Student: How does a small helical protein grip a stretch of beta sheet where greasy side chains lie among serines and lysines? That is the problem posed by our target, holo-[acyl-carrier-protein] synthase from Bacillota.

Target sequence: MIGIGIDITPIERISGMREKYGDKFLEKLLAQGEQGGNAETLAGLWAAKEAVAKALGSGYNGFGPTDICISRDALGAPSVDLRGKAAEIALSRGITTVKLSISHAAGLAVACAVTLE

Starting minibinder, 78 residues: SPEERRNAREINRLMKEIRRLFARLAKKFKRDGKDPFKELVNLMNQFNAAVAAAGDDDKDLIKALKKFIRKLKAILAQ

This is the structural model for those sequences.
Amino acid sequence: MIGIGIDITPIERISGMREKYGDKFLEKLLAQGEQGGNAETLAGLWAAKEAVAKALGSGYNGFGPTDICISRDALGAPSVDLRGKAAEIALSRGITTVKLSISHAAGLAVACAVTLE
Amino acid sequence: SPEERRNAREINRLMKEIRRLFARLAKKFKRDGKDPFKELVNLMNQFNAAVAAAGDDDKDLIKALKKFIRKLKAILAQ
Repeated sequence: MIGIGIDITPIERISGMREKYGDKFLEKLLAQGEQGGNAETLAGLWAAKEAVAKALGSGYNGFGPTDICISRDALGAPSVDLRGKAAEIALSRGITTVKLSISHAAGLAVACAVTLE
Repeated sequence: SPEERRNAREINRLMKEIRRLFARLAKKFKRDGKDPFKELVNLMNQFNAAVAAAGDDDKDLIKALKKFIRKLKAILAQ
């Protein structure tokens, strides 16, 4: 079974969260070993993790953004590493691969995810 | 099965195209003096409804995604 998800995140929302919560925001967003960045990068990560969570079946369900680690492969394409409960959900549903794509336009981050068996 | 792998590749291709169209539409809505976030959220809600209506059949999902892409392209052309 193929799962799909899409999410849209305003960059200014992320800027506002960083101003309001500082490092607490980053702690809730970033997986262990995951690099942060400017608000544009963080909005991309936020949208990407939301899209992946939707593609897994029901959005965030028993896990949060820190269980989804986004990195870049050797070609610069986004790569997804699922951890904790997110990994357990993926395993239980026979999911072996997560495909992810991210764009920024007009002050927004847009992400799409596909989960494959 | 080879059919399942073929459908998976097609769905992935269509989703990447939808992401690209959303990015182009964000720019268009901004140029048109609209709120790109409000407009894209509305389209995302329609996307989610179309996907839900398609159910679990990969061929029905492919048809729904292609139909949604035609809608996005029509809006972009306005």

Tutor: It has to cover nonpolar surface without stranding polar groups away from water. At the start, binder helices 1 and 2 do most of the covering, lying across target strand residues such as Ile4, Ile6, Ile8, Val110 and Val114. Every structure and outcome here is predicted, and none is measured. Each candidate is built from, and compared with, the best design so far, called the parent.

Student: What does F37K do, in helix 2?

Tutor: Predicted binding is far weaker. Binder Phe37 rests against target Ile8, Pro10 and Leu108, and with lysine the binder has no reliable placement. A charged group probably makes a poor cover for this nonpolar patch.

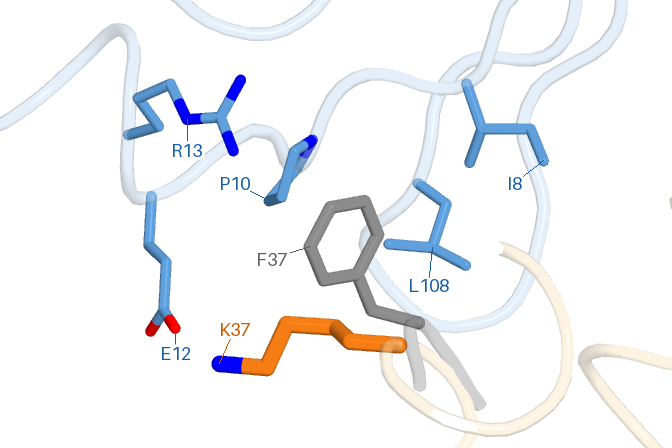
F37K is overlaid on the parent's pose near target Ile8, Pro10 and Leu108, with the old side chain gray, the new one orange and target residues blue. Here and below, any dashes link polar atoms that lie close in one sampled model; the discussion ignores those that don't recur across predictions.

Student: And I11W, in helix 1?

Tutor: It underperforms badly in silico. Binder Ile11 meets target Ile2, whereas the tryptophan version cannot be positioned with confidence. Both side chains are hydrophobic, so the trouble may be the indole's size or shape.

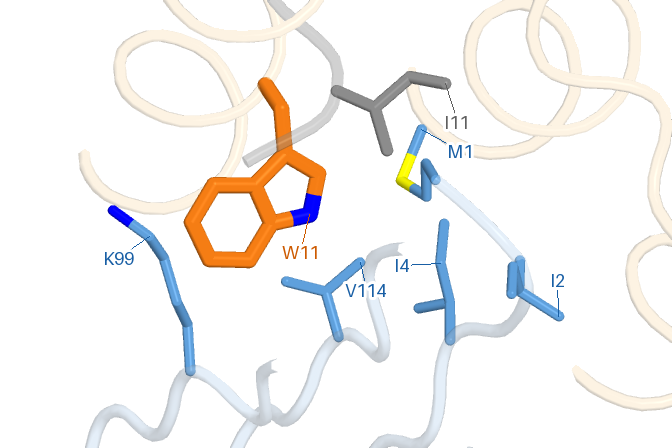
I11W is shown with target Met1, Ile2, Ile4, Lys99 and Val114.

Student: What about L65Y, in helix 3?

Tutor: Much weaker predicted binding follows. Binder Leu65 only grazes target Ile4, yet tyrosine leaves the whole arrangement uncertain. That faint contact explains little; perhaps tyrosine disturbs packing among the binder's own helices.

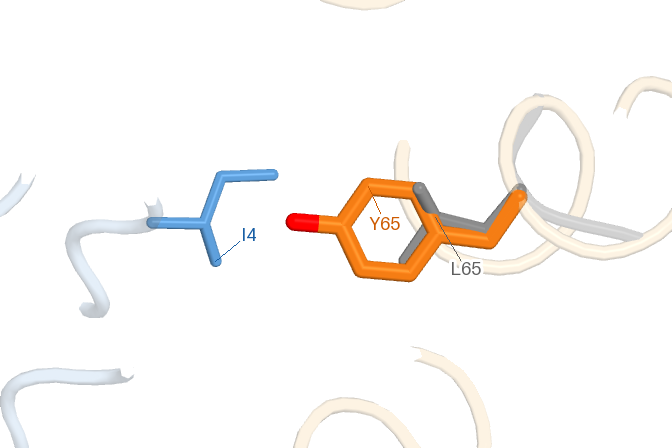
L65Y is overlaid on the parent's pose beside target Ile4.

Student: How does N12V+K16A fare, in helix 1?

Tutor: It outperforms the parent in silico, and both edits carry forward. Binder Asn12 touches target Lys99; valine keeps that contact and adds target Val114, a good chemical match. Position 16 merely brushes target Ser101 with either residue. The added nonpolar contact is a plausible reason, but the edits arrive together, so neither earns the credit alone.

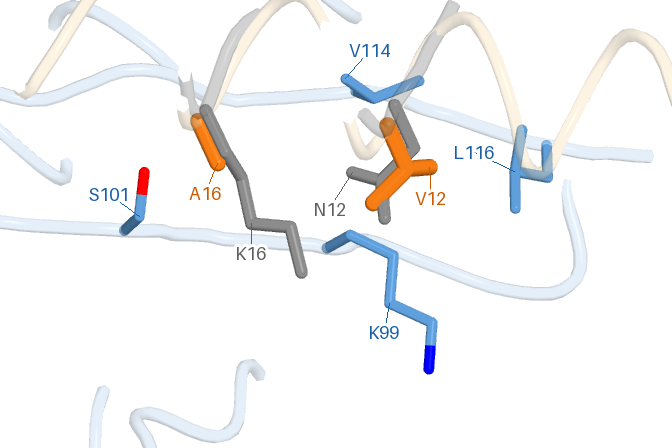
N12V+K16A is shown with target Lys99, Ser101, Val114 and Leu116.

Student: What happens with F37V?

Tutor: Predicted binding is far weaker than the new parent's. The ring's contacts with target Ile8, Pro10 and Leu108 give way to an uncertain complex. Valine is nonpolar, so charge cannot be the whole story at position 37; reach or shape probably matters too.

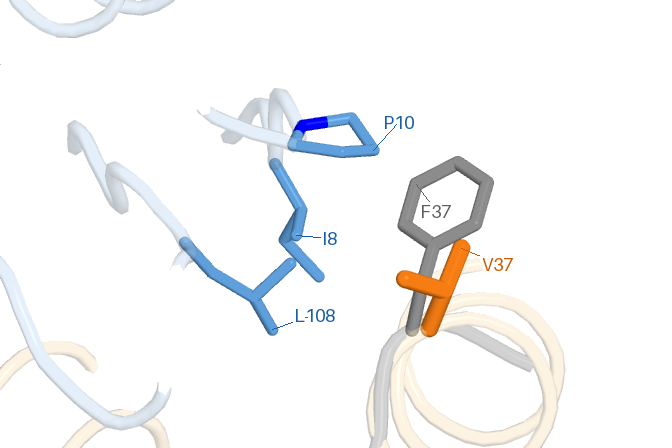
F37V appears beside target Ile8, Pro10 and Leu108.

Student: And F22W, exchanging aromatic rings in helix 1?

Tutor: This candidate underperforms by a wide margin in silico. Binder Phe22 sits among target Ile6, Ile8 and Val110, and no dependable binding geometry emerges with tryptophan. The space may suit a phenyl ring but not a larger, fused one.

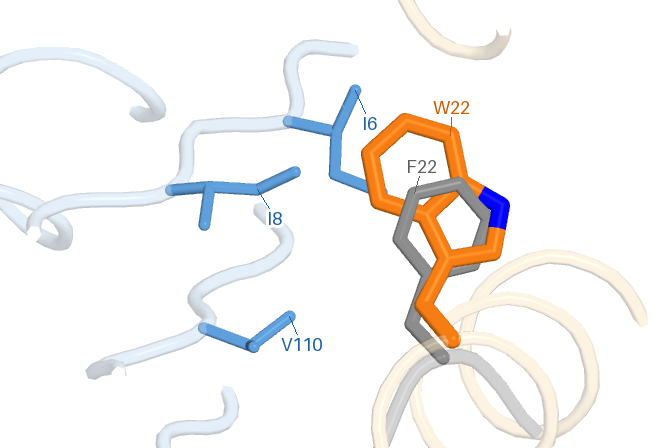
F22W is shown among target Ile6, Ile8 and Val110.

Student: What does K27Q change?

Tutor: Predicted binding is about the same, so the parent stays. Binder Lys27, late in helix 1, touches target Ala105, and glutamine also reaches target Ala106. Apparently neither the positive charge nor the extra contact matters much.

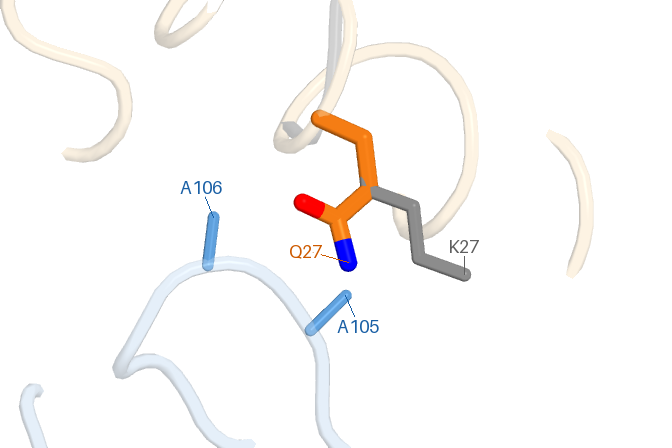
K27Q appears next to target Ala105 and Ala106.

Student: What about D56L, in a binder loop?

Tutor: It makes predicted binding much weaker. Binder Asp56 lies against target Met1, but with leucine the binder shifts and this position just skims target Ala106. Binder Met15 gains target Ile6, while it and binder Val12 lose target Val114, and binder Arg19 loses its hydrogen bond to target Ser101. A loop edit can evidently unsettle distant contacts.

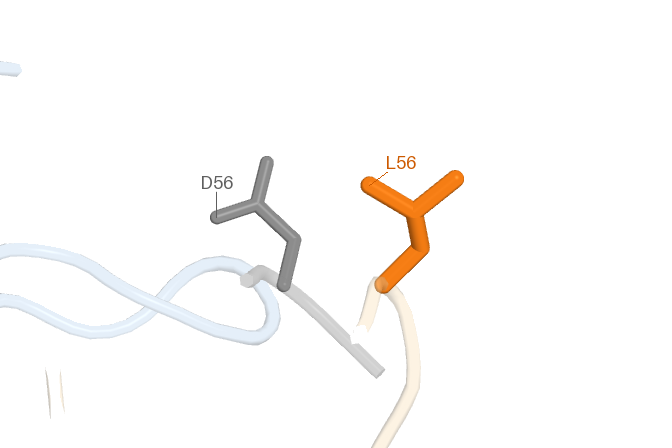
D56L is shown with the old binder overlaid on the new pose and no target residue close enough to draw.

Student: How does F37L do?

Tutor: It strongly underperforms in silico. Leucine yields no trustworthy placement, where phenylalanine covers target Ile8, Pro10 and Leu108. Taken with lysine and valine, this suggests that the patch favors a broad, flat ring over hydrophobicity alone.

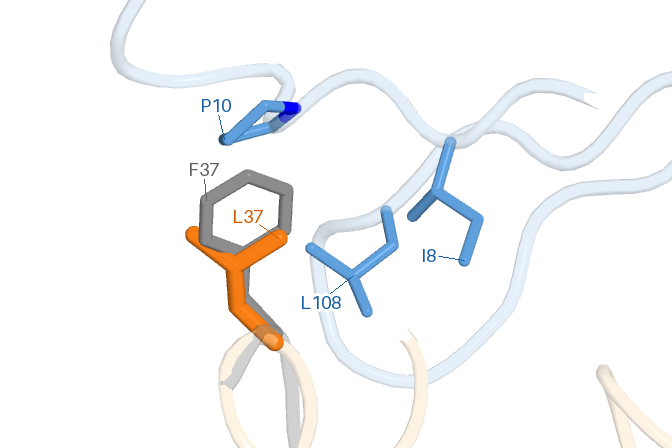
F37L is shown with target Ile8, Pro10 and Leu108.

Student: And V12T+L40F?

Tutor: Predicted binding is far weaker. In the parent, Val12 contacts target Lys99 and Val114, and Leu40 in helix 2 contacts target Ile8; the candidate's contacts are too uncertain to read. Threonine may put a hydroxyl against nonpolar surface, or phenylalanine may crowd the interface, but the pair cannot tell us which.

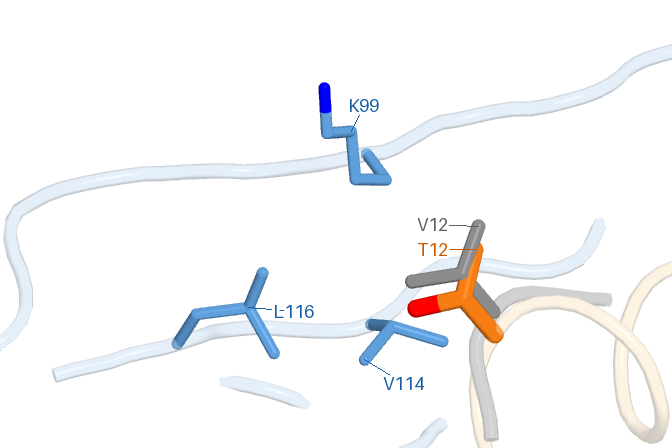
The V12T edit appears with target Lys99, Val114 and Leu116.

Student: What comes of D56Y?

Tutor: It underperforms heavily in silico. Tyrosine gives up aspartate's contact with target Met1 and finds no lasting partner. Binder Arg19 also loses target Val110, and binder Leu61 loses target Ile4. Since leucine fares poorly too, the small, charged aspartate may help hold this loop in a useful shape.

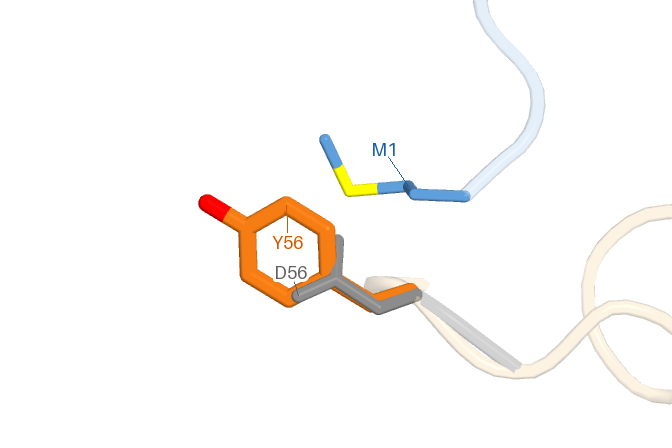
D56Y is shown near target Met1.

Student: What about A23I+A26I, enlarging two helix 1 alanines?

Tutor: Predicted binding is much weaker. Binder Ala23 hardly reaches target Ser103 and Ala105, while Ile23 presses on both and on target Val110. Position 26 adds target Leu108 to its Ala105 contact, and binder Asp58 gains target Ile2. However, binder Val12 loses target Lys99, and binder Arg19 loses target Ile102 and Val110. The added bulk may prop the helix out of its earlier fit.

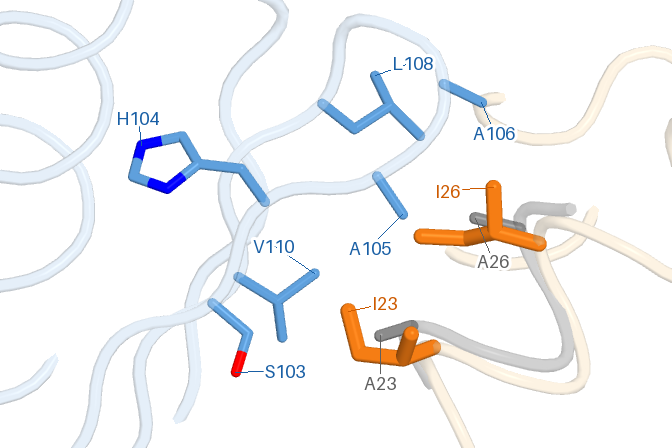
A23I+A26I is shown with target Ser103, Ala105, Leu108 and Val110.

Student: And A8F, near the start of that helix?

Tutor: It underperforms the parent in silico. Binder Ala8 lightly brushes target Ile2 and Leu116; phenylalanine engages both, along with target Thr97, Lys99, Val114 and Thr115. Binder Leu40 also gains target Leu108, and binder Asp58 gains target Ile2. These contacts do not explain the result, and they show that touching more surface need not help.

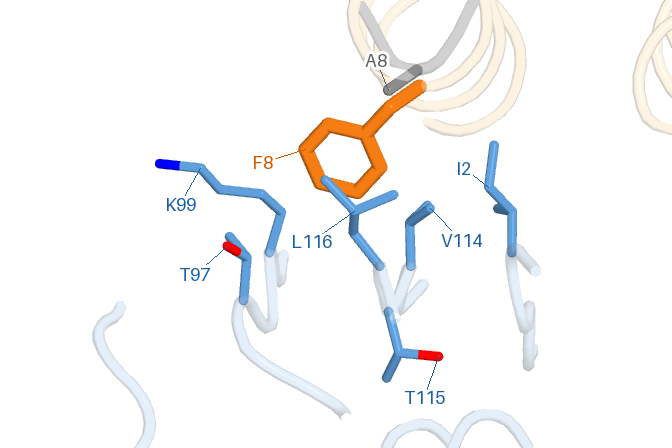
A8F appears among target Ile2, Thr97, Lys99, Val114, Thr115 and Leu116.

Student: What does M15E do?

Tutor: Predicted binding becomes far weaker. Binder Met15, in helix 1, lies on target Ile4, Cys112 and Val114, and glutamate loses Val114 as the binder shifts. Binder Ile18 picks up target Ile6, but binder Val12 leaves target Lys99 and Val114, and binder Arg19 no longer leans on target Ser103. Burying a carboxylate on this nonpolar surface is probably costly.

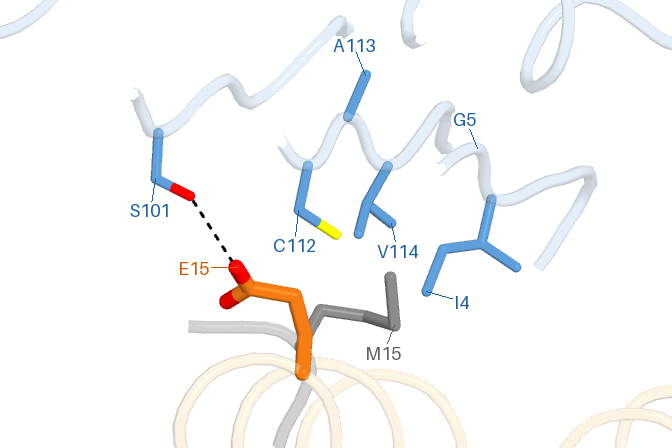
M15E is shown with target Ile4, Cys112 and Val114.

Student: How about R19N, a turn further along?

Tutor: It far outperforms the parent in silico and replaces it. Binder Arg19 hydrogen-bonds to target Ser101 and stretches over target Ile102, Ser103, Val110 and Cys112. Asn19 sits against target Ser101 and Cys112, and hydrogen-bonds to Ser103 and to the backbone of Ser101 and Val110. Binder Leu40 also gains target Leu108. A short amide can both donate and accept hydrogen bonds, so it likely satisfies the strands' polar groups without burying a charge.

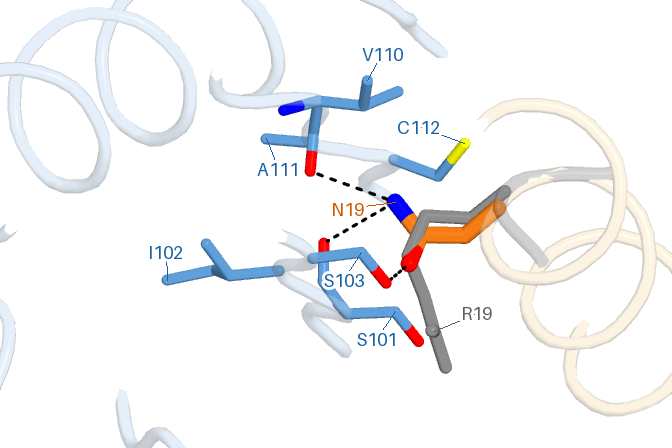
R19N appears with target Ser101, Ser103, Val110 and Cys112.

Student: What happens with A26L?

Tutor: Predicted binding is much weaker. Binder Ala26 touches target Ala105, and leucine extends to target Ile8 and Leu108, while binder Met44 gains target Asp7. But binder Asn19 loses its bond to the target's Ser101 backbone, binder Phe22 loses target Ile8, and binder Leu40 loses target Leu108. As with the paired isoleucines, bulk here seems to displace neighbors.

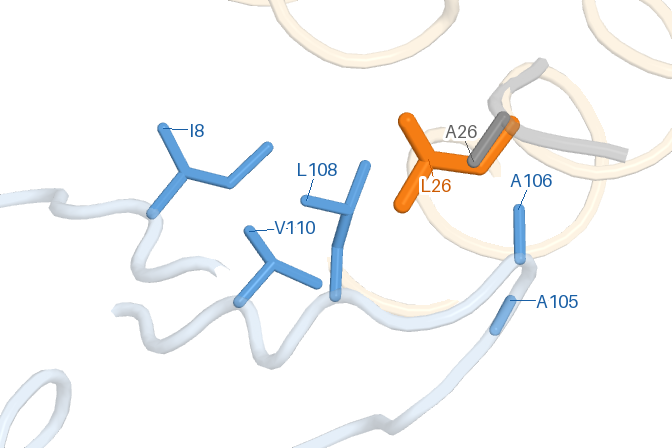
A26L is shown near target Ile8, Ala105 and Leu108.

Student: And A16K+N19R, restoring two starting residues?

Tutor: That pair greatly underperforms in silico. Position 16 still only skims target Ser101. Binder Arg19 hydrogen-bonds to that serine but lacks asparagine's bonds to the target backbone and Ser103, and binder Leu40 loses target Leu108. Position 19 is the likelier cause, given the effect of R19N alone.

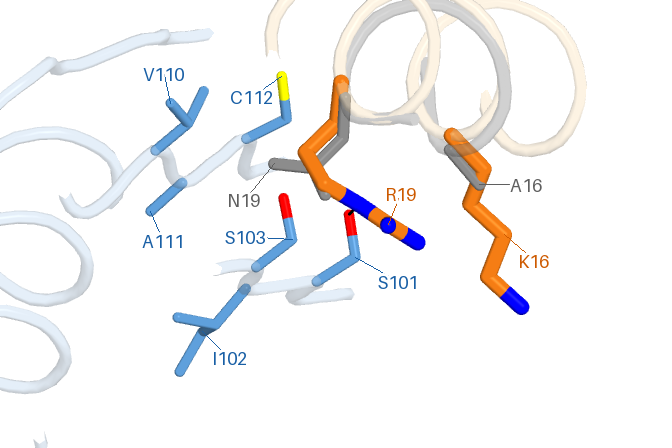
A16K+N19R is shown with target Ser101, Ser103, Val110 and Cys112.

Student: What about M44K, in helix 2?

Tutor: Predicted binding is stronger, and this becomes the parent. Like methionine, binder Lys44 lies along target Ile6 and Ile8, presumably using its hydrocarbon stem. Target Leu108 gains binder Pro36 and loses binder Leu40. The new charge sits near target Lys54, which would ordinarily repel it, so the contacts leave the gain unexplained.

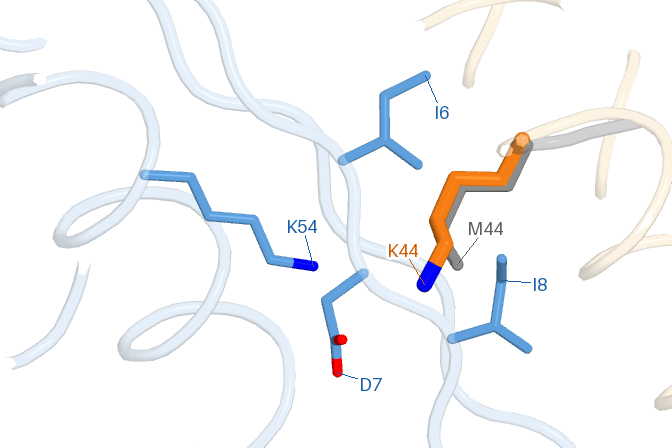
M44K appears with target Ile6, Asp7, Ile8 and Lys54.

Student: How does K30Y fare?

Tutor: Predicted binding is essentially unchanged, and the parent stays. Binder Lys30, at the end of helix 1, rests on target Ala106, which tyrosine scarcely reaches. Binder Pro36 also loses target Leu108. Neither contact appears decisive.

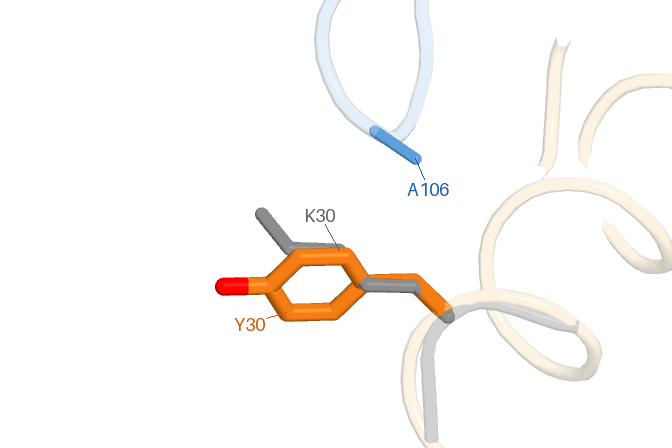
K30Y is shown beside target Ala106.

Student: Which design is best overall?

Tutor: The one carrying N12V+K16A+R19N+M44K. Its predicted binding is far stronger than the starting design's, and its interface is modelled with confidence.

Final sequence: SPEERRNAREIVRLMAEINRLFARLAKKFKRDGKDPFKELVNLKNQFNAAVAAAGDDDKDLIKALKKFIRKLKAILAQ

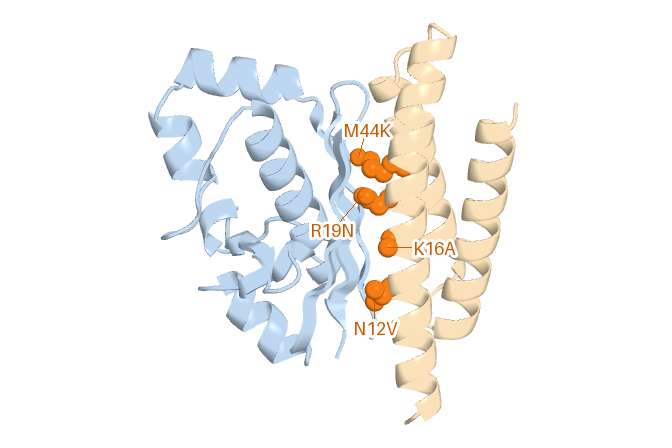
The final complex shows the target in pale blue and the binder in pale orange, with the N12V+K16A+R19N+M44K side chains as orange spheres.

Student: So what does this target want from a binder?

Tutor: The predictions favor a closely fitted nonpolar face around a compact polar anchor. The anchor is binder Asn19, whose amide bonds to target Ser103 and the backbone of target Ser101 and Val110. On one side, binder Ile11, Val12 and Met15 cover the target's Ile2, Ile4, Cys112 and Val114, with binder Phe47, Val51 and Leu61 also meeting target Ile4. On the other, phenylalanine is favored at binder positions 22 and 37, around target Ile8.

The predictions also favor keeping binder position 26 small and Asp56 in the loop. Lysine is preferred to methionine at 44, while positions 27 and 30 tolerate the replacements tried. They argue against a carboxylate at 15, large rings at 8, 11 or 65, tryptophan at 22, and losing the ring at 37. Extra bulk deserves particular caution when its new contacts come at the expense of those its neighbors already make.